Designing a minibinder against a DUF370 domain-containing protein

The target is a DUF370 domain-containing protein from Bacilli, with this sequence: MFIHLGGDTVVSLKDVIVILNFDLDGHLTVTQEFLAYCQSKRQVVYISEETPKTVIVTKDKVYYSPISSITLKRRAMLTPGFENGIEINGD

We start from this minibinder: NPLSPESQREIRRAIRMLERAFGGGLSPEFIRFLRRLFEEIYREAEEKGEPVEEQEASISVLPYLNQ

In silico complex, binder last:
Amino acid sequence: MFIHLGGDTVVSLKDVIVILNFDLDGHLTVTQEFLAYCQSKRQVVYISEETPKTVIVTKDKVYYSPISSITLKRRAMLTPGFENGIEINGD
Amino acid sequence: NPLSPESQREIRRAIRMLERAFGGGLSPEFIRFLRRLFEEIYREAEEKGEPVEEQEASISVLPYLNQ
């Protein structure tokens, strides 16, 4: 099963270790240390020139995605009602 | 500030799930850095009086979603 991270980037869900919300925690010292360690062992991929909202750590890569962590988590979840939040109409 | 026993158990559980899913392919160093990150996130949640589940989580461990 694959997940779309934005642009032309698609990754296997089985390779995804963690998804981090960059907007809330990306500037914490502990988060920066974790990411520096991950990046020392992995290729770094910026999906967009825009400020990233989410960091996705896989076995061999760190992706910086402009798509929100909430949206990516919804795409990864198995529950059906979560695939496109903007398509769900609450009357 | 020391974490509550509940938060410590949640962190241990999440790390065990990752280790099972990746078959020991995660280095001890990666696990140490990840644990520090979990501890900080849980500590902030305890200081705010909010469970981590009720925050839009700052970190998600996905291998258990694929199991």

All structures here are computed, and every effect on binding is a judgment drawn from a predicted interface, with nothing measured.

Step 1. We begin with F30->T and L34->I in the binder's second helix. F30 rests against the target's I17, F34, Y37, C38 and R42, while L34 touches target F34. The predicted outcome is a greatly destabilized complex. No reliable pose emerges, perhaps because threonine is too small to cover that largely hydrophobic patch, though either change could be responsible.

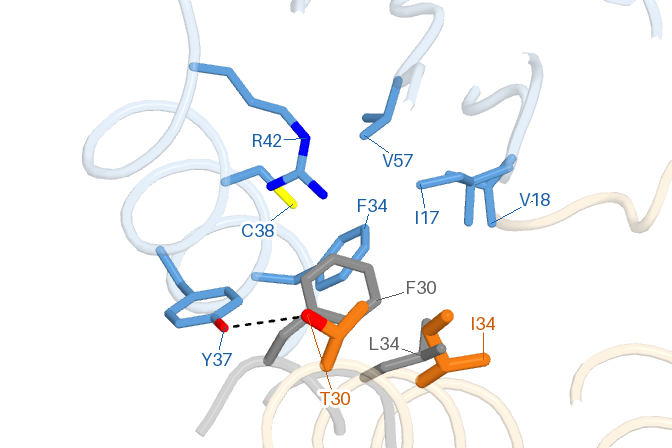
F30->T and L34->I near target I17, F34 and Y37, with old side chains gray, new ones orange and target residues blue. Dashes in these pictures mark polar contacts in a single prediction; the discussion ignores those that don't recur across predictions.

Step 2. In the same helix, we try F33->R and L37->M. F33 lies against target E33, F34 and Y37, and L37 against target V30, T31 and F34. According to the structural model, the pair sharply decreases binding. The binder shifts, with R33 touching target V30 and forming a salt bridge to E33, and M37 meeting target H27. The bridge apparently cannot repay the lost aromatic packing.

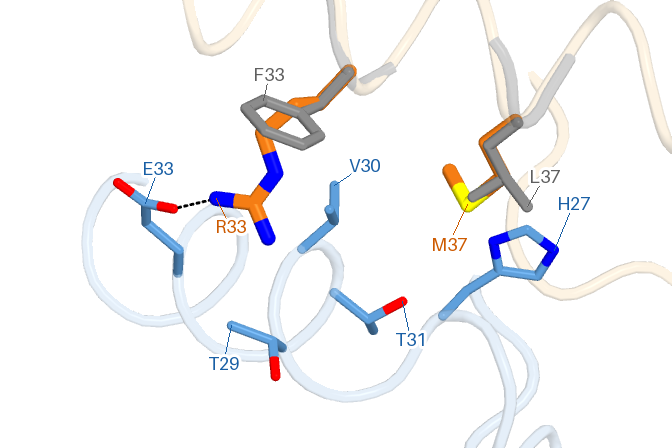
F33->R and L37->M near target H27, V30 and E33, with the old binder laid onto the new pose.

Step 3. Now take F30->H alone, replacing the ring that spans target I17, F34, Y37, C38 and R42. This weakens predicted binding. In a shifted pose, histidine keeps target I17 and F34, touches K59 and hydrogen bonds to the T58 backbone, but loses the other contacts. The patch seems to prefer a nonpolar ring.

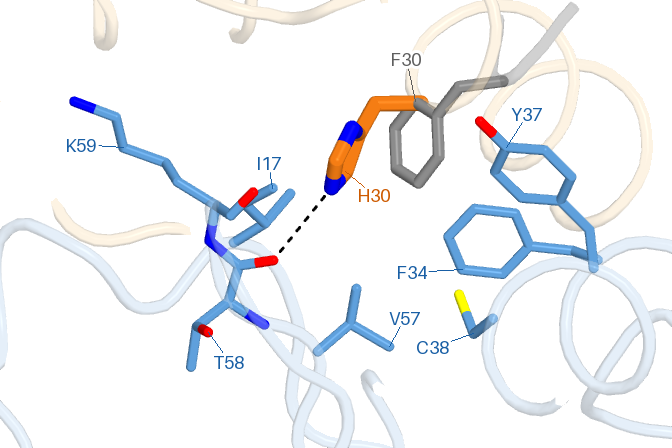
F30->H with target I17, F34, Y37, T58 and K59.

Step 4. Next come L37->A, at the helix position touching target V30, T31 and F34, and L62->P, in the tail beside target V16, I19 and A76. Together they are expected to raise affinity, and this becomes the running best. A37 keeps target T31 and F34, while P62 meets target L13 and V16. The pose shifts, and binder E40 gains hydrogen bonds to the target backbone at T29 and V30. A smaller residue 37 may let the helix settle closer.

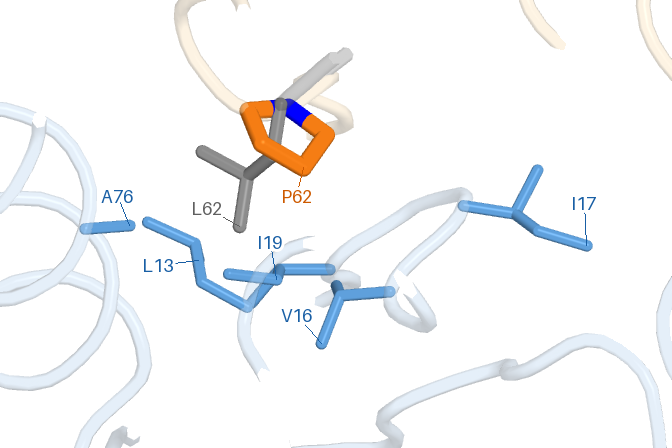
L62->P with target L13, V16, I19 and A76.

Step 5. With A37 and P62 in place, we make L34->F and Q55->E. L34 now touches target V18 and F34, and Q55, in the third helix, makes a backbone hydrogen bond to target N21. The computed outcome is a far less stable complex, with no dependable pose. Crowding at position 34 or the added charge could explain it.

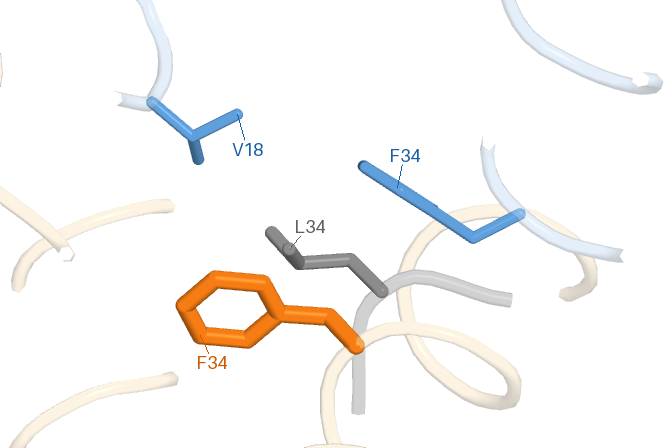
L34->F with target V18 and F34.

Step 6. Here we combine F33->R with S60->L. F33 covers target E33, F34 and Y37, while S60, in the tail, pairs backbones with target I19 and touches K73. According to the model, binding falls steeply, and the binder has no clear placement. Both failed designs with R33 give up the same ring, so we cannot single out leucine.

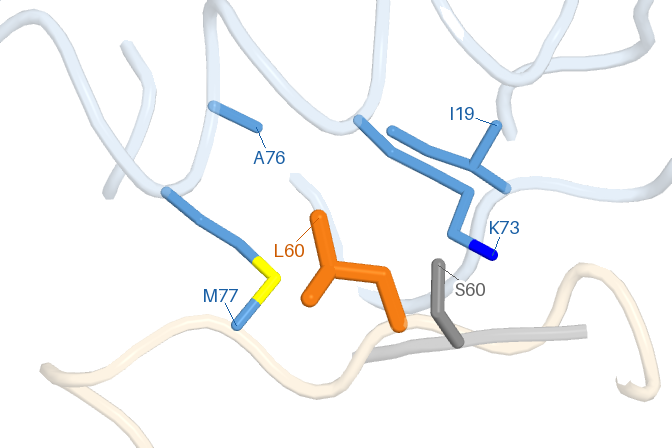
S60->L with target I19, K73 and A76.

Step 7. We pair L34->F with I59->Y. Both old residues touch target V18, with L34 also reaching target F34, and I59, in the tail, reaching target L20. The pair greatly weakens predicted binding and leaves the pose uncertain. These spaces may fit aliphatic side chains better than bulky rings.

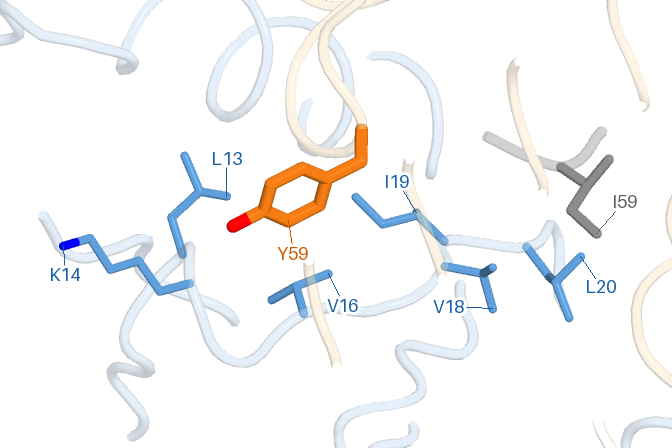
I59->Y laid onto the earlier pose, with target V18, I19 and L20.

Step 8. Consider E40->N in the second helix. E40 touches target L28 and V30 and hydrogen bonds to the backbone of T29, V30 and T31, as well as the T31 side chain. This change is expected to lower affinity drastically. No convincing pose remains. Glutamate probably caps the start of that target helix, accepting hydrogen bonds from exposed backbone amides, a job for which asparagine is shorter and lacks the charge.

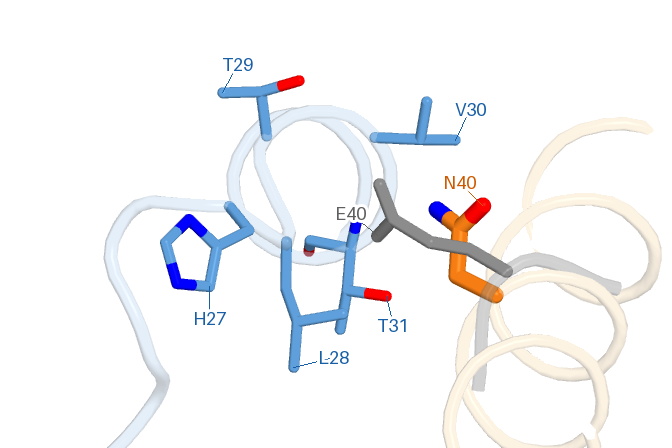
E40->N laid onto the earlier pose, with target L28, T29, V30 and T31.

Step 9. Now we try L34->I and S58->D. L34 sits against target V18 and F34, and S58, in the third helix, pairs backbones with target N21 and hydrogen bonds to K73. The predicted outcome is severe destabilization, without a trustworthy pose. Isoleucine's branching may suit the helix poorly, but we cannot separate its effect from aspartate's.

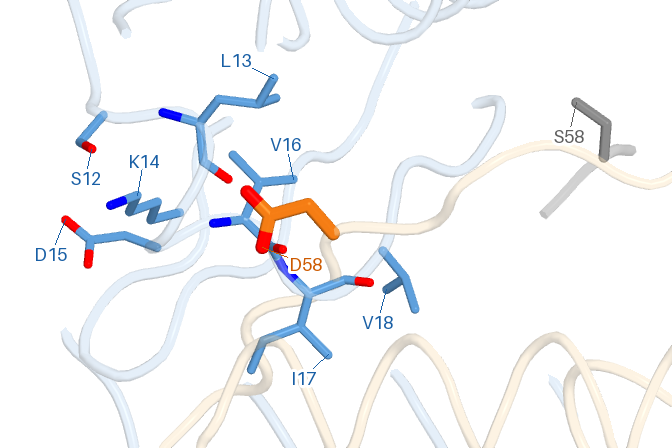
S58->D laid onto the earlier pose, with target S12 through V18.

Step 10. We make F33->R by itself, removing the ring from target E33, F34 and Y37. According to the model, this decreases binding greatly, and the binder finds no firm position. Arginine alone is therefore enough to do the damage. Despite the nearby glutamate, this site appears to need aromatic packing more than an opposite charge.

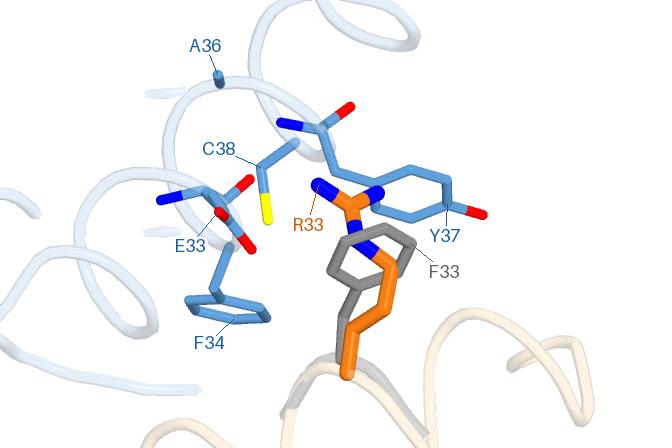
F33->R laid onto the earlier pose, with target E33, F34 and Y37.

Step 11. Next are G25->P and F30->Y. G25, in the loop between the first two helices, has no lasting target contact, while F30 covers target I17, F34, Y37 and C38. The pair weakens computed binding severely, and no reliable pose results. Proline might distort the turn, or tyrosine's hydroxyl might be hard to bury.

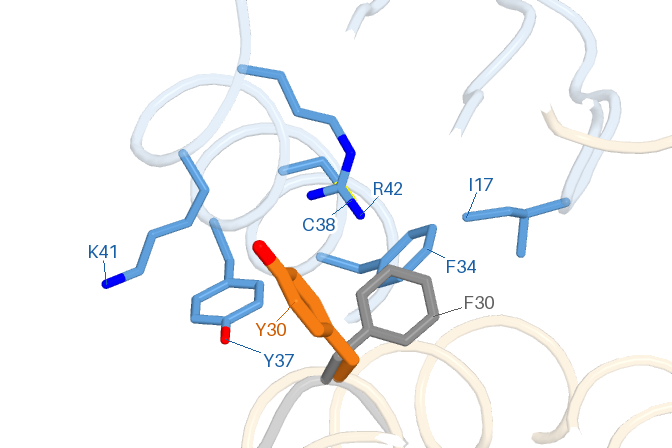
F30->Y laid onto the earlier pose, with target I17, F34, Y37 and C38.

Step 12. We turn to L34->K and P62->R. L34 touches target V18 and F34, and P62 touches target L13 and V16. These changes are expected to lower affinity greatly. The pose is unresolved, plausibly because both put charges against hydrophobic surfaces.

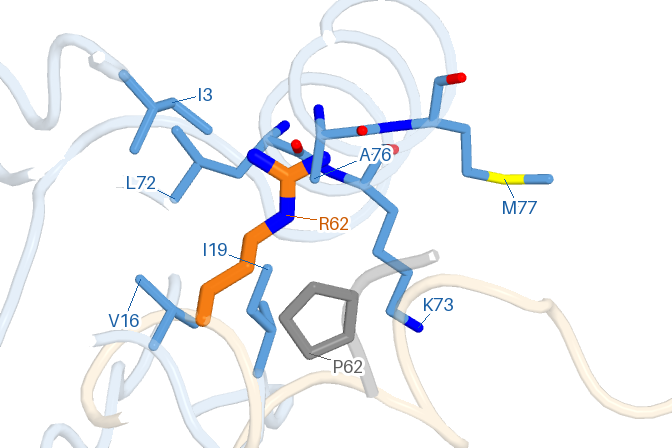
P62->R laid onto the earlier pose, with target V16, I19 and A76.

Step 13. With A37->L, we restore leucine where alanine touches target T31 and F34, keeping P62. The predicted outcome is a less stable complex. Leucine adds contacts with target L20 and V30, but the pose shifts and binder E40 loses its hydrogen bonds to the target backbone. So alanine helps in its own right, probably by letting E40 come within reach.

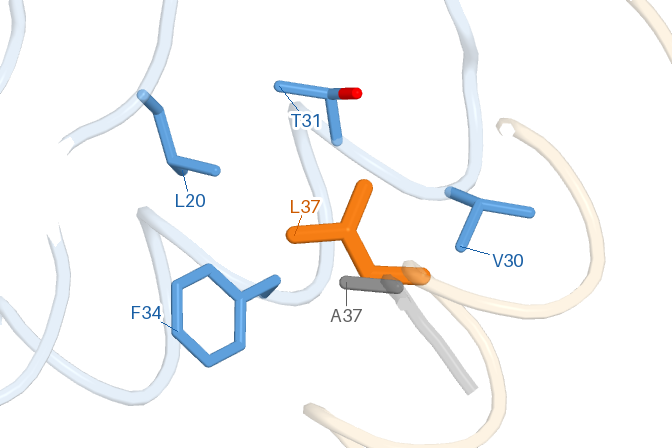
A37->L with target L20, V30, T31 and F34.

Step 14. We try E29->K, early in the second helix, where glutamate lies against target Y37. According to the model, binding drops sharply, with no credible pose. That contact alone does not explain so large an effect, though lysine may be repelled by the target's nearby K41 and R42.

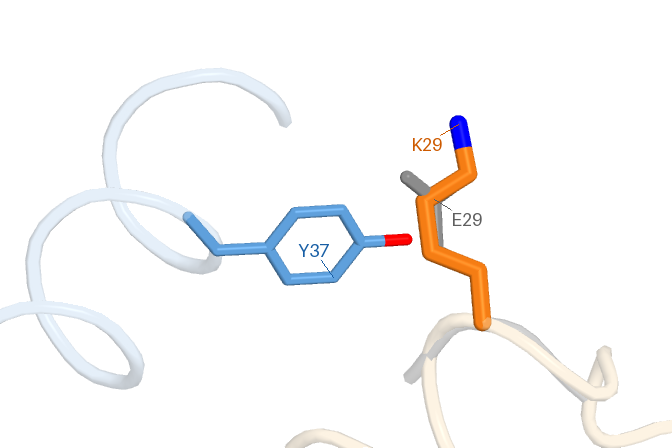
E29->K laid onto the earlier pose, with target Y37.

Step 15. Further along that helix, we make I41->W, where isoleucine only grazes target T31. This greatly weakens predicted binding, and the binder has no settled placement. A light contact need not mean spare room, and tryptophan may push the neighboring E40 away from the target.

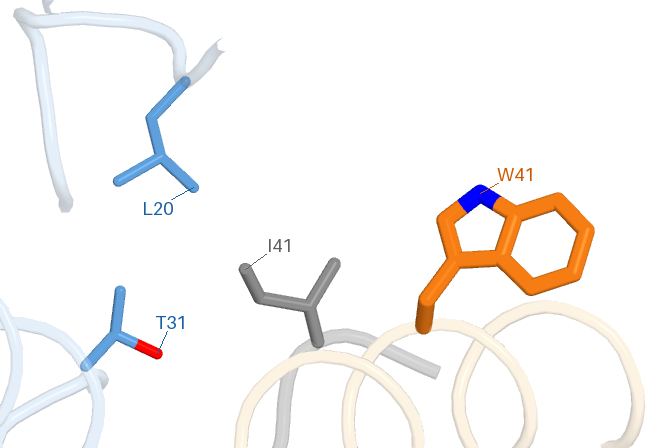
I41->W laid onto the earlier pose, with target L20 and T31.

Step 16. Now comes S58->N, where serine pairs backbones with target N21 and hydrogen bonds to K73. The change is expected to raise affinity, and we carry it into the running best. Asparagine keeps the backbone pairing, adds another hydrogen bond to N21 and touches target L24. Binder E56 gives up its backbone bond to N21 but forms a salt bridge with K73. The longer polar side chain seems to secure this edge better.

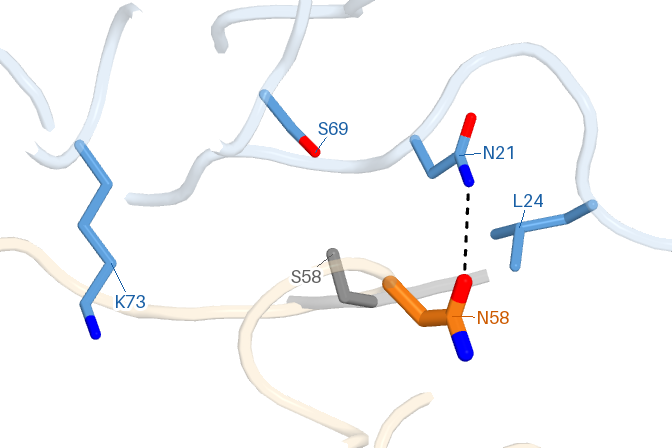
S58->N with target N21, L24, S69 and K73.

Step 17. We add G25->E and S60->F. G25 has no consistent target contact, and S60 pairs backbones with target I19. The computed outcome is a more stable complex, and both changes join the running best. E25 forms a salt bridge with target K59, while F60 keeps the backbone pairing and lies against target I19, S69 and K73. Binder F38 also gains contact with target V18. Either the charge pair or the added packing could account for the gain.

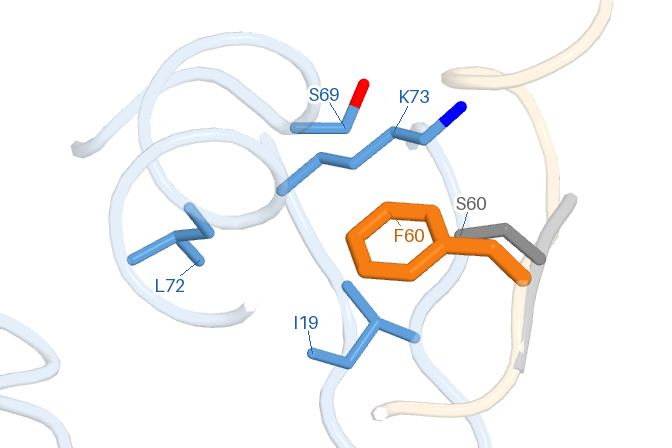
S60->F with target I19, S69, L72 and K73.

The best design overall carries G25->E, L37->A, S58->N, S60->F and L62->P. It is predicted to bind far better than the starting design, with a confidently modelled interface. Its sequence is: NPLSPESQREIRRAIRMLERAFGGELSPEFIRFLRRAFEEIYREAEEKGEPVEEQEANIFVPPYLNQ

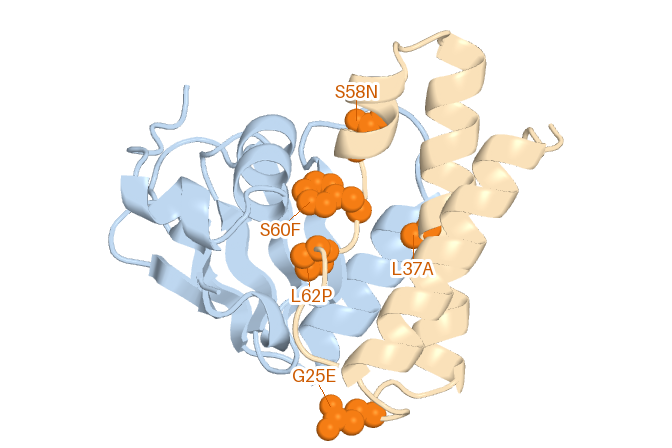
The whole final complex, with the target pale blue, the binder pale orange and side chains that differ from the start as orange spheres.

So what does this target want? The predictions favor a hydrophobic face over its I17, V18, F34 and Y37, built from phenylalanines at binder positions 30 and 33. Leucine at 34 looks worth keeping, although it was never changed alone. They favor glutamate at 40 against the target's T29 to T31 backbone, with a small alanine at 37 to let it approach.

Along the target strand from I19 to N21, they favor backbone pairing from binder positions 58 and 60, with asparagine at 58. The best design also has aliphatic I59, aromatic F60, nonpolar P62 and acidic E25 facing target K59, though their individual contributions remain untested. The predictions argue against polar or charged replacements for the central rings, extra bulk at 37 or 41, a shorter neutral residue at 40, and lysine at 29.